The surface this nanobody is set against is a patch of strands and adjoining loops on a PilZ domain-containing protein from Methylobacterium, where charged and hydrophobic side chains lie close together. All structures and binding outcomes here are computational predictions, not measurements.

The target, possibly one domain of the protein: MNERRIDERRRKDEAGLIAIDEHTTLPCIIYDISASGVRLILPETALVPDTFILHSACIEGIEVCRVVWRSDETIGATFSRTAA

The starting nanobody, 124 residues long: QVQLQESGGGLVQAGDSLRLSCAASGRTFSIGRSGWFRQAPGKEREFVAGIRLLLGRTHYADFVKGRFTISRDNVKNTVYLQMNSLKPEDTAVYYCAARRRYFGDFSEGDFDYWGQGTQVTVSS

Structure prediction before any mutation:
Amino acid sequence: MNERRIDERRRKDEAGLIAIDEHTTLPCIIYDISASGVRLILPETALVPDTFILHSACIEGIEVCRVVWRSDETIGATFSRTAA
Amino acid sequence: QVQLQESGGGLVQAGDSLRLSCAASGRTFSIGRSGWFRQAPGKEREFVAGIRLLLGRTHYADFVKGRFTISRDNVKNTVYLQMNSLKPEDTAVYYCAARRRYFGDFSEGDFDYWGQGTQVTVSS
């Protein structure tokens, strides 16, 4: 049975940067992370495109993310497979 | 790597207002927590007010609610404490503190960076 390792969320409380374009990043907090995705906190989630790049010290390299849901101050996103 | 510098302290009369500022330099930015603590002669340092910088969430010690307001300007990397209706009992050295993590409490031991302090003296 797939135990859904994505169900194991590790609270991170780490700084992150969401890249909007080559000149613009938005600061965020990585609230928690799992194998499949991340929850992010930031003040204006509507500014984040549906697909975005996330940078953080707690993530090796960069992660391409896809928004699953958003509220005013929180984004739930999945890690996308690398775009070809 | 974060340096904090308080300003705005001084001698005032009871009932007056003062605004303290805490300017951060180095790699301080809008993500962590900041707070004000105070220490009167012969007393332990105590929490006054705190703020979680990214979203601006504020927290106050019971004894100062309603008289003091903490705020921040993330563009200037500065945190403020507006102190109204000052009493002689508010006389203390006021310290700015910071932690680069957003979550956590406002206990003295949870902060990594401290300013040198600014004296506030309220005469009756």

Residues are numbered sequentially along each chain, with no antibody numbering scheme. Every round makes its swaps in the incumbent, the best binder so far, and is compared with it. The first incumbent is the starting design, which the model cannot place on the target with confidence.

Round 1 makes L54G in CDR2 and Y102N in CDR3. The predicted effect is that binding gets weaker. Both swaps give up a large side chain that could bury surface, but neither design has a dependable pose, so no contact explains the decline. The starting design stays.

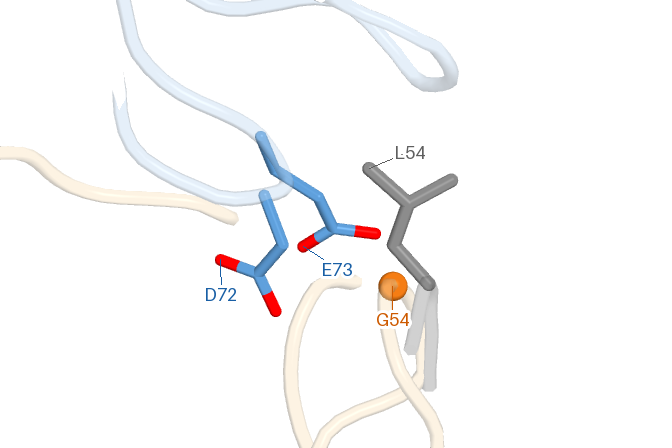
L54G near target D72 and E73, with the old binder laid onto the new pose, the old side chain gray, the new one orange and target residues blue. Here and below, any dashes link polar atoms that lie close in one sampled model; the text counts only contacts that most of the models share.

Round 2 makes S30I and I31Y in CDR1. Predicted binding improves greatly, and a definite pose emerges. Binder I30 rests on target P27, while binder Y31 lies across target A15, P27, C28 and I29 and hydrogen bonds to the backbone of G16. These strand residues form a largely nonpolar patch, which plausibly suits an isoleucine and a broad ring. The swaps share the credit, and both enter the new incumbent.

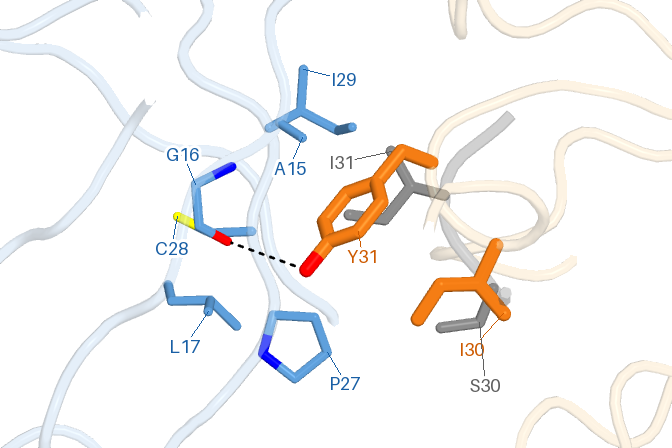
S30I and I31Y beside target A15, G16, P27, C28 and I29.

Round 3 pairs S34A in CDR1 with R101K in CDR3. As far as modelled binding goes, the pair is highly detrimental. Binder position 34 makes no lasting contact before or after. Binder R101 leans on target D13; the lysine does too, adding a hydrogen bond to that residue's backbone and a salt bridge to target E14. These contacts do not explain the loss. S34A might disturb the nanobody's own structure, but that is conjecture. Neither swap is kept.

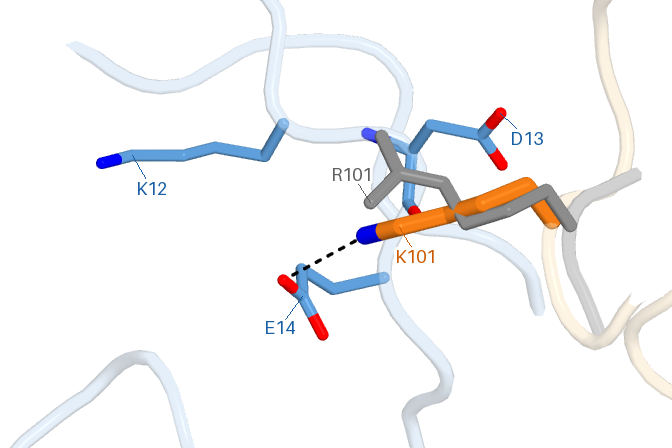
R101K beside target K12, D13 and E14.

Round 4 combines S34A with Y102F in CDR3. Binding is expected to get much weaker. In the incumbent, binder Y102 forms a backbone hydrogen bond with target D13 and packs against target I29. Phenylalanine removes only the hydroxyl, yet the variant has no reliable pose. Since S34A also appears in the previous loss, either swap could be responsible.

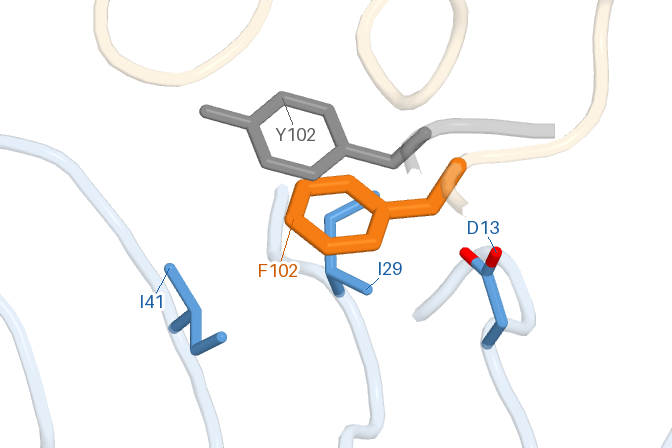
Y102F near target D13, I29 and I41, with the variant laid onto the earlier design's pose.

Round 5 puts R101K and Y102F together. Computed binding suffers badly. The binder's contacts with target D13 and I29 can no longer be placed, although both swaps are chemically conservative. S34A is absent, so it cannot account for every setback among these three pairings. The incumbent stands.

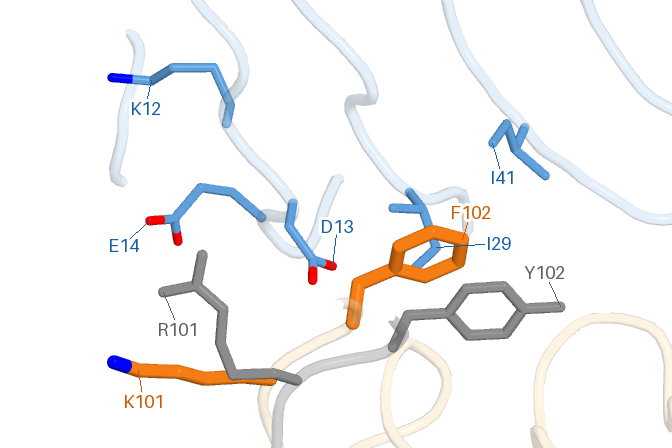
R101K and Y102F near target D13, E14 and I29, with the variant laid onto the earlier design's pose.

Round 6 makes Y31H, L55I and R101G, one in each CDR. For predicted binding, the set is detrimental. Binder H31 hydrogen bonds to the backbone of target G16 and C28, but packs against only A15 and I29. In CDR2, I55 occupies the same nook as the leucine, formed by target I41, L42, P43 and E73. Binder G101, lacking a side chain, only grazes target D13. The extra hydrogen bond may not repay the lost packing, and the variant is dropped.

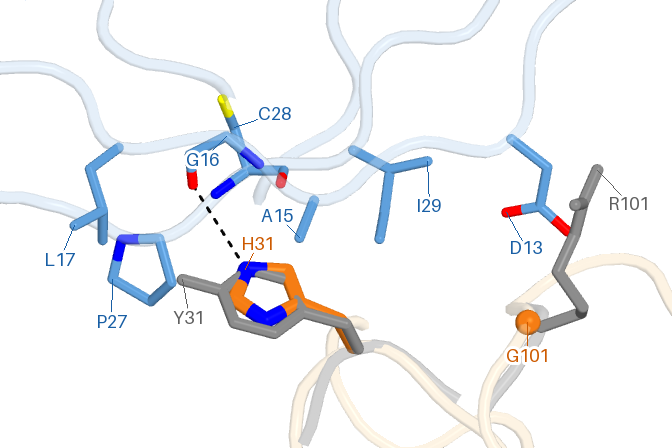
Y31H and R101G beside target D13, A15, G16, P27, C28 and I29.

Round 7 makes I30Y and Y31V. The predicted result is weaker binding. Binder Y30 reaches only target P27, as the isoleucine does. Binder V31 retains target A15 and I29 but loses P27, C28 and the hydrogen bond to G16. Moving the ring one position along seems to leave part of the patch uncovered, so the incumbent remains.

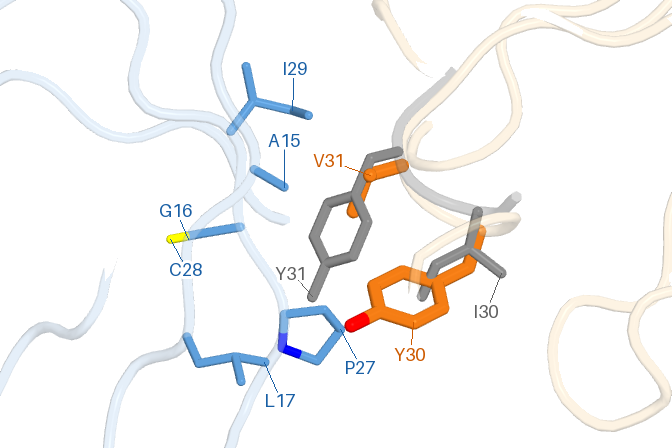
I30Y and Y31V beside target A15, G16, P27, C28 and I29.

Round 8 makes L55G and Y102V. Modelled binding suffers heavily, and the pose becomes uncertain. Glycine has nothing to put where binder L55 meets target I41, L42, P43 and E73, and valine offers target I29 less surface than a tyrosine ring. Either loss could matter. Both swaps are discarded.

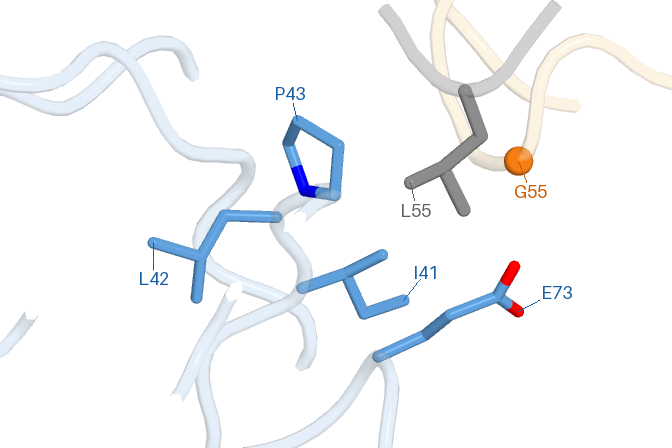
L55G near target I41, L42, P43 and E73, with the variant laid onto the earlier design's pose.

Round 9 makes I30T and Y31W. Where binding is concerned, the pair is predicted to be very damaging. No trustworthy pose remains. Threonine brings a smaller, more polar group to target P27, and tryptophan may be too bulky for the space over target A15, C28 and I29. The incumbent is unchanged.

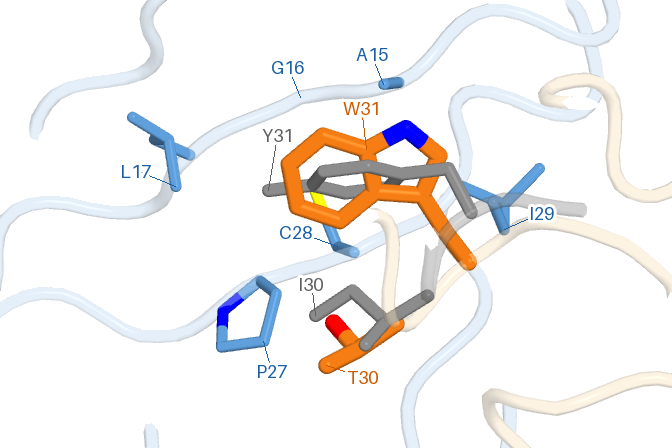
I30T and Y31W near target A15, P27, C28 and I29.

Round 10 makes R100D and S107G in CDR3. The expected effect is that binding gets stronger. Neither position touches the target consistently, before or after, so any benefit is probably indirect: a reversed charge and a flexible glycine could alter how the loop settles. In the new model, binder R101 adds a hydrogen bond to the backbone of target D13 and a salt bridge to E14, while binder Y31 no longer shows its bond to target G16. Both swaps join the incumbent.

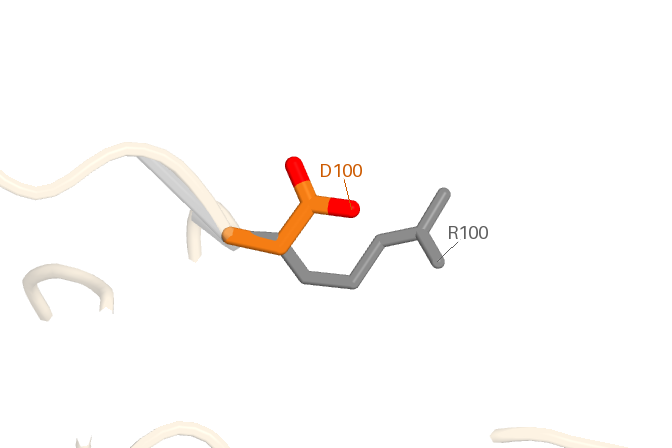
R100D, with no target residue close enough to be drawn.

Round 11 applies R101K and Y102F to this updated incumbent. Predicted binding suffers severely. The pose that holds binder R101 against target D13 and E14, and binder Y102 against D13 and I29, is no longer dependable. The altered CDR3 does not rescue this pair, which is again set aside.

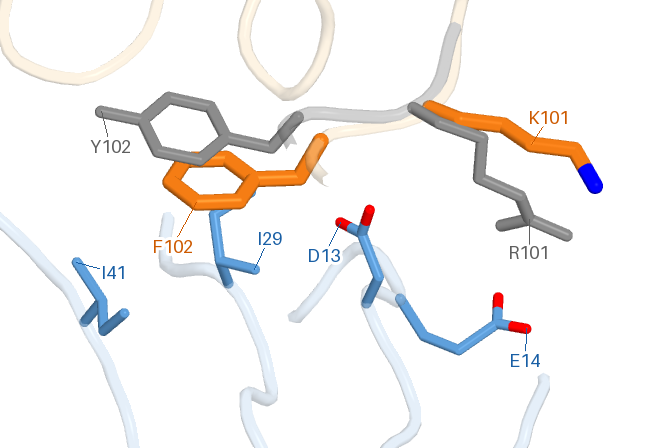
R101K and Y102F near target D13, E14 and I29, with the variant laid onto the earlier design's pose.

Round 12 pairs R99H in CDR3 with Y102F. In terms of computed binding, this is strongly detrimental, and the model cannot settle on a placement. Binder R99 has no regular target contact to lose. Y102F has now accompanied large losses with three different partners, which casts suspicion on removing the hydroxyl, although the contacts reveal no role for that group. The incumbent holds.

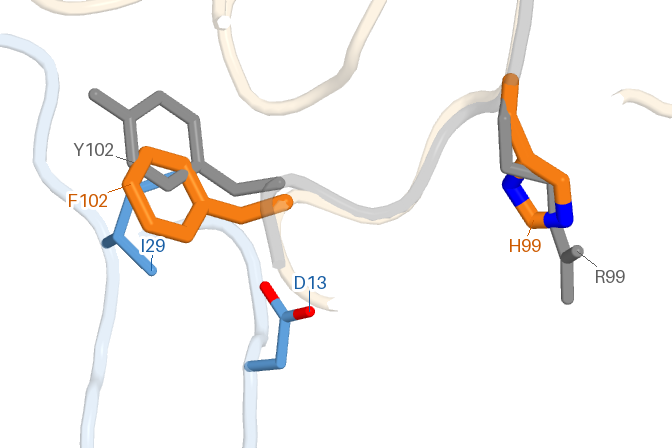
R99H and Y102F near target D13 and I29, with the variant laid onto the earlier design's pose.

Round 13 makes L55F and R57H in CDR2 and F103G in CDR3. Binding is expected to get far weaker, and the pose is in doubt. Phenylalanine may crowd the nook that binder L55 fills. Histidine, shorter and mostly neutral, is a poor substitute in binder R57's salt bridge to target E73. Glycine removes the ring that binder F103 lays against target R11, D13, Y31 and I41. With three contacts altered at once, none can be singled out, and all three swaps are dropped.

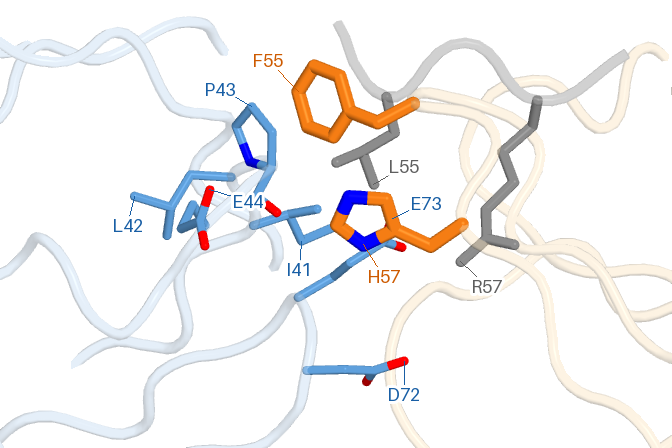
L55F and R57H near target I41, L42, P43 and E73.

Round 14 makes Y31I and F103Y. Modelled binding suffers sharply, with no convincing pose. Binder position 31 reverts to its starting isoleucine, giving up the ring over target A15, P27, C28 and I29. Binder position 103 gains a hydroxyl, which could be costly to bury near target Y31 and I41. The incumbent keeps both of its rings as they are.

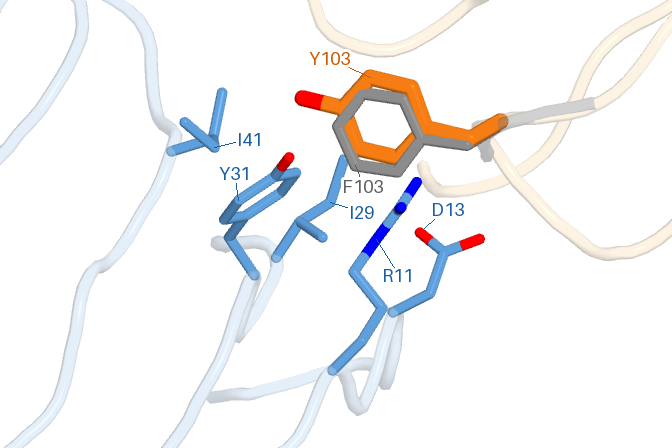
F103Y near target R11, D13, I29, Y31 and I41.

Round 15 makes Y31F, R101K and, in CDR3, D110E. As far as predicted binding goes, the trio is beneficial. Binder F31 covers the same four target residues as the tyrosine, suggesting that the ring suffices. Binder K101 preserves the arginine's packing and hydrogen bond at target D13 and its salt bridge to E14. Binder position 110 still makes no stable contact. The unchanged contacts leave the gain unexplained, but lysine is evidently acceptable here, which points toward its partners in the earlier losses. All three swaps enter the incumbent.

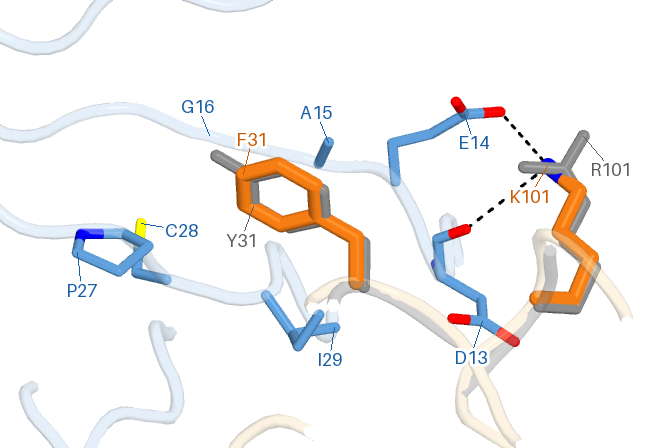
Y31F and R101K beside target D13, E14, A15, P27, C28 and I29.

Round 16 makes L54V and R57E in CDR2, along with F103Y. The predicted effect is much weaker binding, and the placement turns unreliable. Binder L54 spans target P27, C28, I29 and P43, a reach that valine may lack. R57E puts a negative charge where the arginine pairs with target E73, inviting repulsion. F103Y again adds a polar group to a packed ring. None is carried forward.

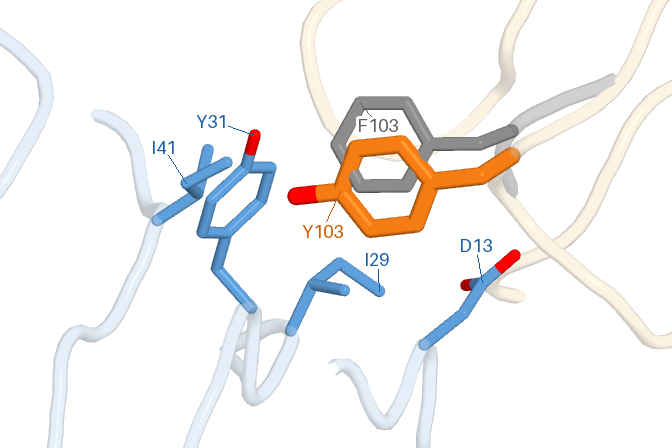
F103Y near target D13, I29, Y31 and I41, with the variant laid onto the earlier design's pose.

Round 17 makes I30R, F31Y and Y102F. Computed binding suffers greatly, and no firm pose is found. Arginine brings a charge to the nonpolar contact with target P27, and binder position 102 again loses its hydroxyl. Tyrosine at binder position 31 has served in earlier incumbents, making it the least likely cause. The incumbent stays.

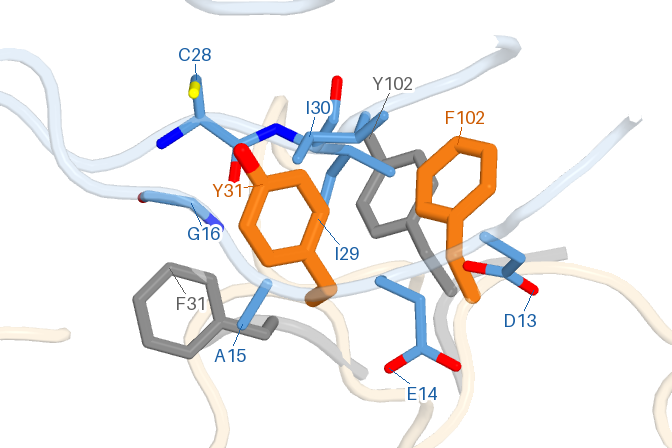
F31Y and Y102F near target D13, A15, C28 and I29, with the variant laid onto the earlier design's pose.

The best design overall is the one from round 15, differing from the start by S30I, I31F, R100D, R101K, S107G and D110E. It is predicted to bind far better than the starting nanobody, though confidence in its interface is only moderate.

Its sequence: QVQLQESGGGLVQAGDSLRLSCAASGRTFIFGRSGWFRQAPGKEREFVAGIRLLLGRTHYADFVKGRFTISRDNVKNTVYLQMNSLKPEDTAVYYCAARDKYFGDFGEGEFDYWGQGTQVTVSS

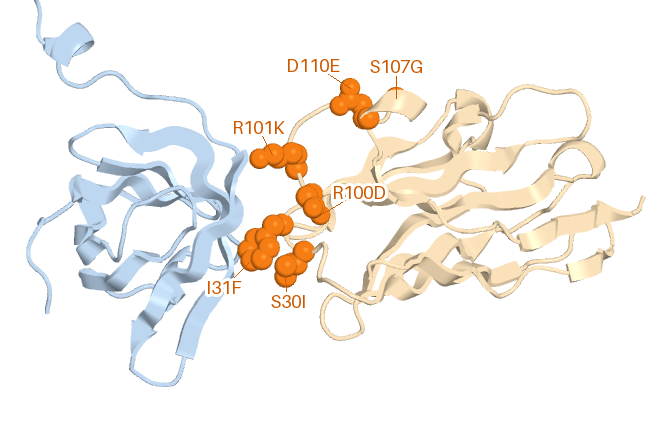
The whole final complex, target pale blue and binder pale orange, with side chains that differ from the start as orange spheres.

Because swaps always come in groups, preferences at single positions are inferences. The predictions favor hydrophobic coverage of target A15, P27, C28 and I29, with isoleucine at binder position 30 and phenylalanine or tyrosine at 31. In CDR2 they favor leucines at 54 and 55, covering the surface around target P43, and arginine at 57 opposite target E73. In CDR3 they favor lysine or arginine at 101 beside target D13 and E14, followed by Y102 and F103, which both form backbone hydrogen bonds with target D13. Binder Y102 also covers target I29, and binder F103 covers target Y31 and I41. The best design also carries D100, G107 and E110, none in steady contact with the target.

On the binder, the predictions argue against shrinking the hydrophobic contacts, enlarging position 31 to tryptophan, putting threonine or arginine at 30, or giving up the positive charge at 57. They also discourage S34A, Y102F and F103Y: these look mild, yet every variant containing one is predicted to bind much more weakly.